The target is a bacterial nucleotidyltransferase domain-containing protein.

Target sequence: MNIDELKKRLQPVFKKHNIEKVILFGSFARGEASRRSDIDLILVQNTKLRFLDRYDDVLPSFSRALPEWDVDLLIYTPAELKKISNRHFIRQALKEGKVLYESQ

Starting nanobody, numbered sequentially: QVKLQESGGGLVQPGGSLRLSCASSVPDISRVFLGWYRQAPGKQRELVAGIFFYGVTIYADSVKGRFTISRDDAKNTVFLQMNSLTTEDTAVYYCNAVRLRRSKKEDYWGQGTQVTVSS

The predicted pose of the binder on its target:
Amino acid sequence: MNIDELKKRLQPVFKKHNIEKVILFGSFARGEASRRSDIDLILVQNTKLRFLDRYDDVLPSFSRALPEWDVDLLIYTPAELKKISNRHFIRQALKEGKVLYESQ
Amino acid sequence: QVKLQESGGGLVQPGGSLRLSCASSVPDISRVFLGWYRQAPGKQRELVAGIFFYGVTIYADSVKGRFTISRDDAKNTVFLQMNSLTTEDTAVYYCNAVRLRRSKKEDYWGQGTQVTVSS
Repeated sequence: MNIDELKKRLQPVFKKHNIEKVILFGSFARGEASRRSDIDLILVQNTKLRFLDRYDDVLPSFSRALPEWDVDLLIYTPAELKKISNRHFIRQALKEGKVLYESQ
Repeated sequence: QVKLQESGGGLVQPGGSLRLSCASSVPDISRVFLGWYRQAPGKQRELVAGIFFYGVTIYADSVKGRFTISRDDAKNTVFLQMNSLTTEDTAVYYCNAVRLRRSKKEDYWGQGTQVTVSS
């Protein structure tokens, strides 16, 4: 799995679920992924769902698009990400990560 | 079998503090969502605080600044420090672990510990 293939598989998922930005981080973003590596994503979603209910919304679509991979998702609204953007982990993910998708 | 065991509940006066603990047998809690929920009589269970992998935390607005969630990955234990308690915090508190890697959530719940804030 390379990043271009990952982008292609996930595009329908991002559009379906009102995802406006996706950041890949972790071992895949660093080019250090193996076949056992998780795919780590920050999703910026326009939603009124409570934090954990967002996962009921999107996880089935991710499983269909990437049946052979475990995907670790952090799903935030734009407002939530703005509030936490100064946290060390989020800053590092934004610095080291790759933007897979950004809606226009 | 996955088990979550809460402790640390009890009776406390308004303004007081309690620390809740939850021992978990979920393997590798660093990769799951860990949460504290509460349920007062006649009310729906509500998320109070959560801690996700990489140390990202969320809090209900009603507890921000007063409650702190933390975890000890080596001991597979999650904590809730509760300060400045009010009678509105009276509830059964439940520890929750959620695996989010598949097509559905997989939830694990403890039995609950009663917190009573009364003068």

All structures and binding outcomes here come from computational prediction rather than measurement.

## Trial 1: Two hydroxyls

What does F33Y+F52Y do in the binder's CDR1 and CDR2? It scores level with the starting design, which remains the current lead. Binder residue 33 keeps target L52 but loses F51, while binder residue 52 trades target Y55 and L74 for F51. The aromatic contacts are reshuffled without net benefit.

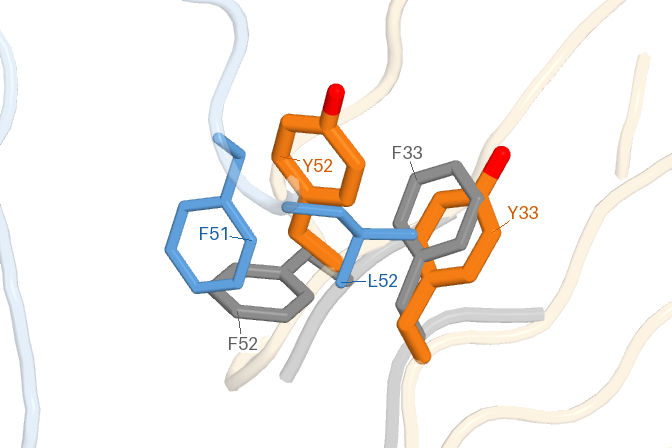
F33Y+F52Y near target F51 and L52, with the old binder overlaid on the new pose, old side chains gray, new ones orange and target residues blue. Only one of the repeated predictions is pictured each time, with dashes for its possible hydrogen bonds; the text counts only contacts that most of the models share.

## Trial 2: CDR2 and CDR3

How does Y54L+S103L+K105H fare? It scores below the current lead. The original residues touch target F25 and F89 (Y54), S63 (S103) and D56 (K105, through a salt bridge). The variant cannot be placed reliably on the target, and no single change can be blamed.

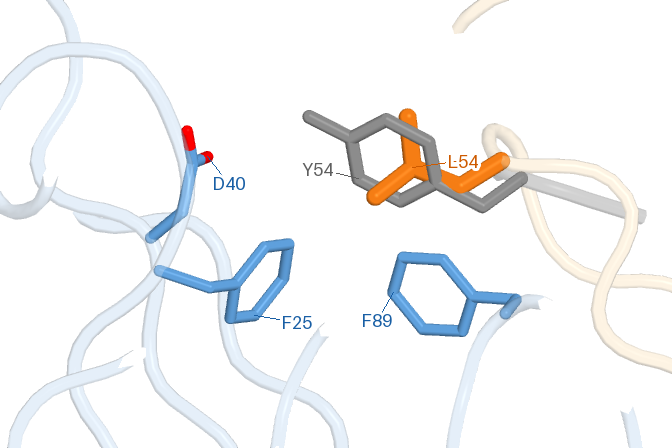
Y54L with target F25, D40 and F89.

## Trial 3: Aspartate at 54

What about Y54D alone? It is far inferior by the score. Removing the ring that rests against target F25 and F89 leaves the binding pose uncertain. A short, charged side chain is probably a poor partner for these aromatic residues.

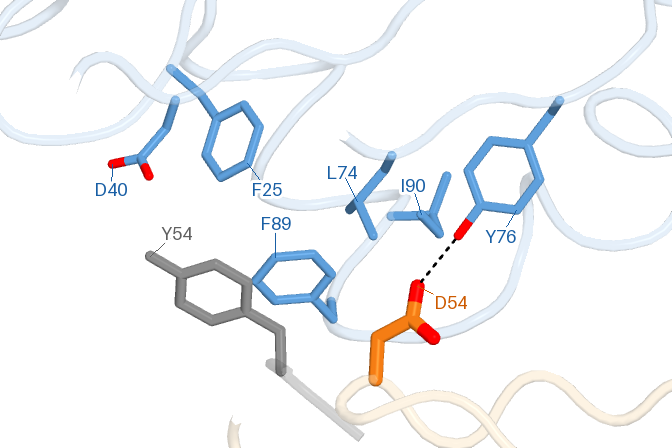
Y54D with target F25, L74, F89 and I90.

## Trial 4: Moving a ring

How does F53N+K105W compare? It scores far below the current lead. Binder F53 lies against target D72 and L74, and K105 pairs with target D56. The changes remove that ring and that charge, but with no dependable pose, their separate effects are unknown.

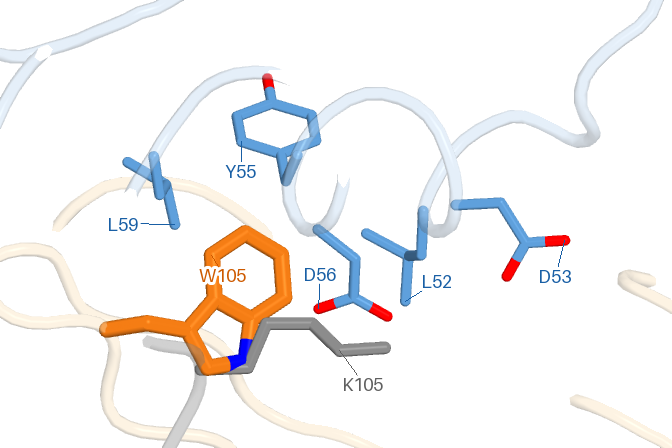
K105W with target L52, Y55, D56 and L59.

## Trial 5: Glutamate at 54

What happens with Y54E? It scores far above the current lead and replaces it. The glutamate leaves target F25, keeps F89 and adds R87 and I90. Binder F53, V56 and V98 also gain contacts with target F89, I84 and L52, respectively. Since aspartate scores so differently, charge alone is no explanation. Glutamate's extra carbon may let it lie along the hydrophobic residues near the positive R87.

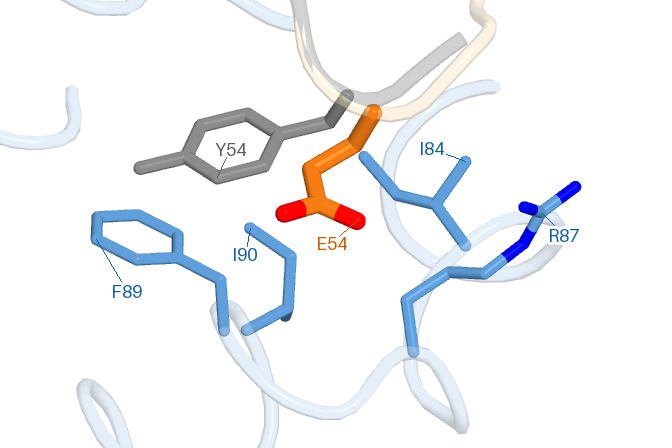
Y54E with target I84, R87, F89 and I90, the old binder overlaid on the new pose.

## Trial 6: Position 58

Where does I58E in CDR2 land? It is superior by the score and is carried forward. Isoleucine touches only target F51, whereas glutamate also hydrogen-bonds to that residue's backbone and lies against target R50. Binder framework residue L47 meets R50 too. These gains seem to outweigh a lost salt bridge between binder R31 and target D40.

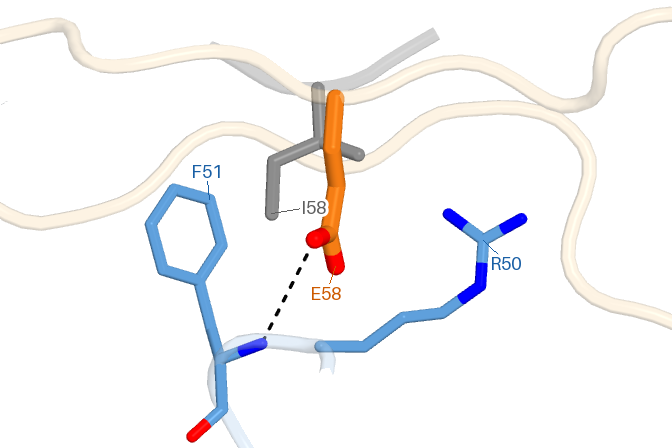
I58E with target R50 and F51.

## Trial 7: Position 100

What is the effect of L100N in CDR3? The design scores far below the current lead. Leucine nestles against target L52 and Y55, but the polar asparagine finds no lasting partner. Binder R102 and S103 also lose hydrogen bonds to target D72 and V71, suggesting that the leucine helps hold the loop in place.

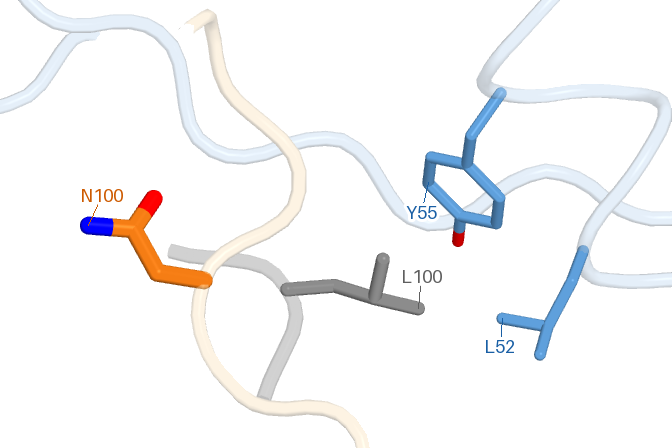
L100N with target L52 and Y55.

## Trial 8: Positions 56 and 105

How does V56L+K105M perform? It scores above the current lead and takes over. Binder L56 keeps valine's contacts with target Y76, E80 and I84 and also reaches F51. M105 gives up the salt bridge to target D56 but still touches it and Y55, adding L52 and L59. Broader hydrophobic contact probably helps, though the credit cannot be divided.

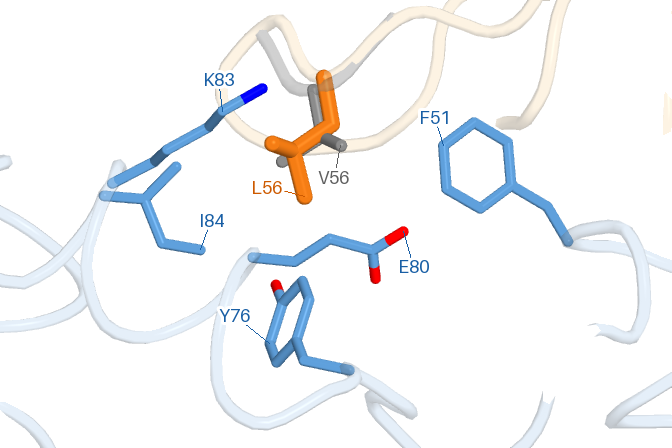
V56L with target F51, Y76, E80, K83 and I84.

## Trial 9: Position 33

What does F33Y do by itself? It roughly ties with the current lead and is not kept. Either ring sits against target F51 and L52, and the hydroxyl adds no evident interaction.

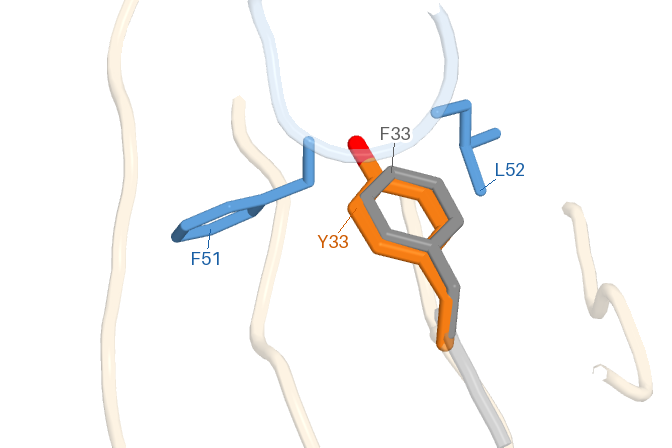
F33Y with target F51 and L52.

## Trial 10: Two positive charges

What comes of R31L+K104M? It is inferior by the score. Binder R31 only grazes target F89, and leucine makes no steady contact. Residue 104 merely brushes target L59 either way. The cost may be indirect: binder L100 shifts off target L52, and R102 loses its salt bridge to target D38 and its hydrogen bond to D72.

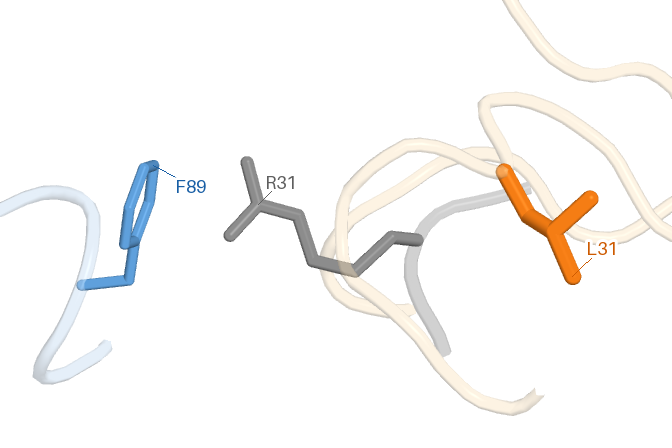
R31L with target F89.

## Trial 11: Two longer side chains

How does G50M+S103R score? It comes out about even, so the current lead stays. Binder M50 contacts target F51 and L52, where glycine hardly reaches F51. R103 exchanges serine's hydrogen bonds with target V71 for bonds to the backbone of L66, P67 and W69. Binder F52 and F53 lose some contacts, so gains and losses may cancel.

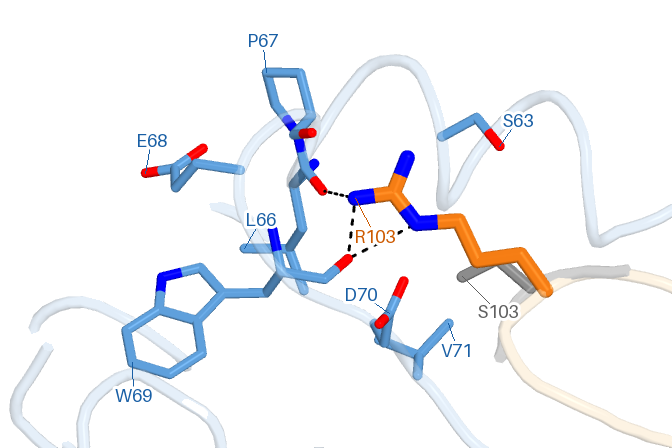
S103R with target S63, L66, P67, W69 and V71.

## Trial 12: Conservative swaps

What follows from F33Y+E58D+L100I? The combination scores below the current lead. Binder Y33 preserves the ring's contacts. The shorter D58 forms a salt bridge with target R50 but loses F51 and its backbone hydrogen bond, while I100 keeps target Y55 and loses L52. As F33Y alone is neutral, the other changes are likelier causes.

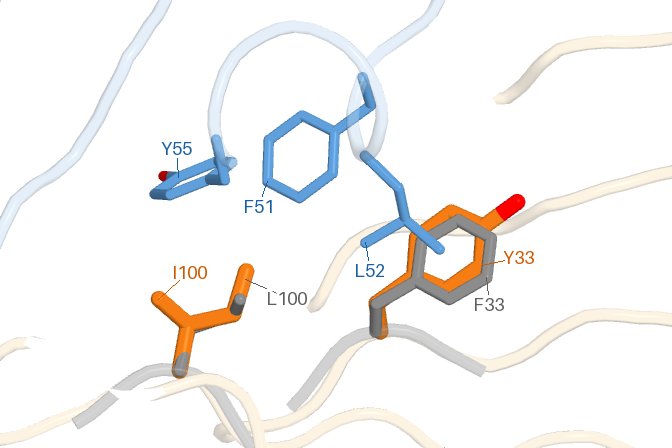
L100I+F33Y with target F51, L52 and Y55.

## Trial 13: CDR1 and CDR3

Where does R31F+F33Y+S103L stand? It is superior by the score and becomes the current lead. Binder F31 settles against target D72 and L74, which arginine was not reaching, and Y33 retains target F51 and L52. L103 keeps serine's backbone-to-backbone hydrogen bond with target V71 while fitting among L59, F62, S63, V71 and L73. The new hydrophobic contacts plausibly help, though neither R31F nor S103L is tested alone.

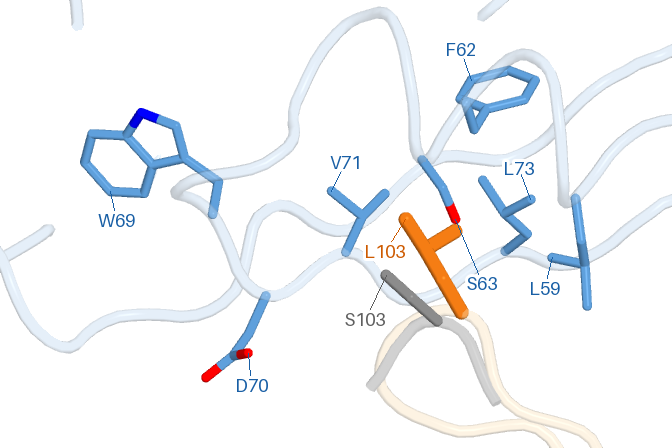
S103L with target L59, F62, S63, V71 and L73.

## Trial 14: Tryptophan and proline

What does F53W+K104P bring? It is far inferior by the score. Binder W53 keeps target F89 but loses L74, and P104 loses lysine's faint contact with target L59. Binder L100 also leaves target L52. The larger ring or the stiffer backbone could be disturbing the fit.

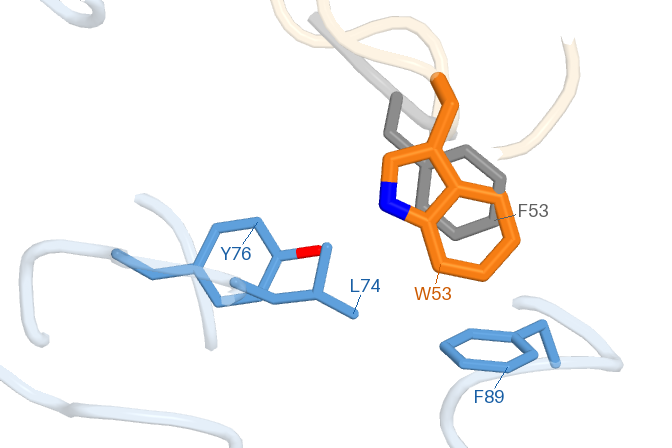
F53W with target L74, Y76 and F89.

## Trial 15: Positions 33 and 103

How does Y33L+L103R turn out? It scores far below the current lead. Binder L33 holds target F51 but not L52. R103 abandons leucine's hydrophobic site for target P67, W69 and a salt bridge with D70, while binder F31 loses target D72 and L74. The new polar contacts apparently cannot repay the lost packing.

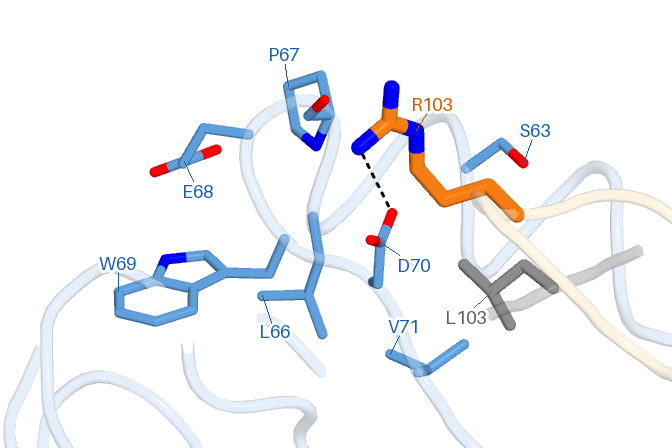
L103R with target S63, P67, W69, D70 and V71.

## Trial 16: Three polar replacements

What is the result of Y59D+R101N+L103N? It scores below the current lead. Binder residue 59 keeps its backbone hydrogen bond to target R50. N101 loses arginine's salt bridges to target D38 and D72. N103 hydrogen-bonds to the backbone of target W69 and V71 but gives up leucine's hydrophobic contacts. Either loss could contribute.

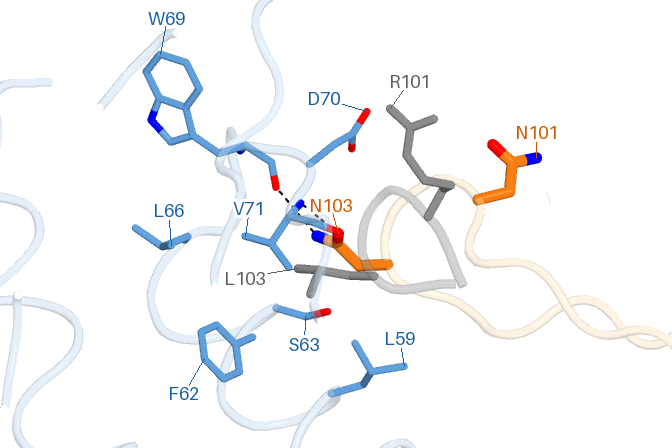
L103N+R101N with target L59, F62, W69, D70 and V71.

## What the target wants

The best design comes from trial 13 and carries R31F+F33Y+Y54E+V56L+I58E+S103L+K105M. It scores far above the start and has a confidently predicted interface.

Final sequence: QVKLQESGGGLVQPGGSLRLSCASSVPDISFVYLGWYRQAPGKQRELVAGIFFEGLTEYADSVKGRFTISRDDAKNTVFLQMNSLTTEDTAVYYCNAVRLRRLKMEDYWGQGTQVTVSS

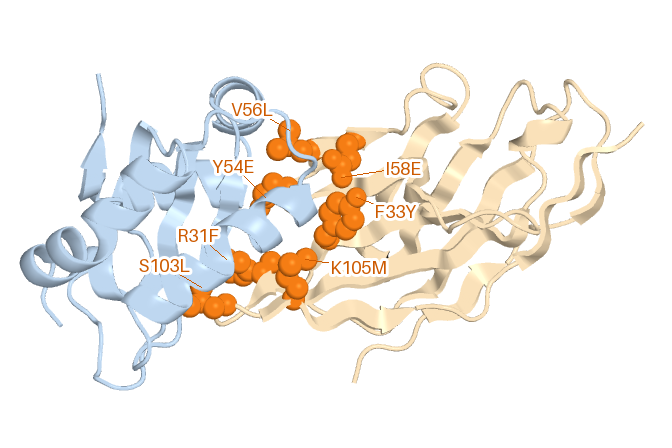
The final complex, with the target pale blue, the binder pale orange and changed side chains as orange spheres.

The predictions favor broad hydrophobic coverage. Binder L100, M105 and either phenylalanine or tyrosine at 33 cover the target helix bearing F51, L52 and Y55. Binder L103 sits among target L59, F62, V71 and L73, binder F31 and F53 meet target L74, and binder L56 reaches target Y76 and I84.

Charged residues complete the modelled interface. Glutamate suits binder position 54, beside target R87, F89 and I90, and position 58, beside target R50 and F51. Binder R101 and R102 pair with the acidic target residues D38, D70 and D72.

The clearest predicted penalties come from aspartate at 54 and asparagine at 100. Evidence from combined changes also cautions against replacing F53, removing the ring at 33, shortening E58, removing R101's charge or exchanging L103 for a polar residue.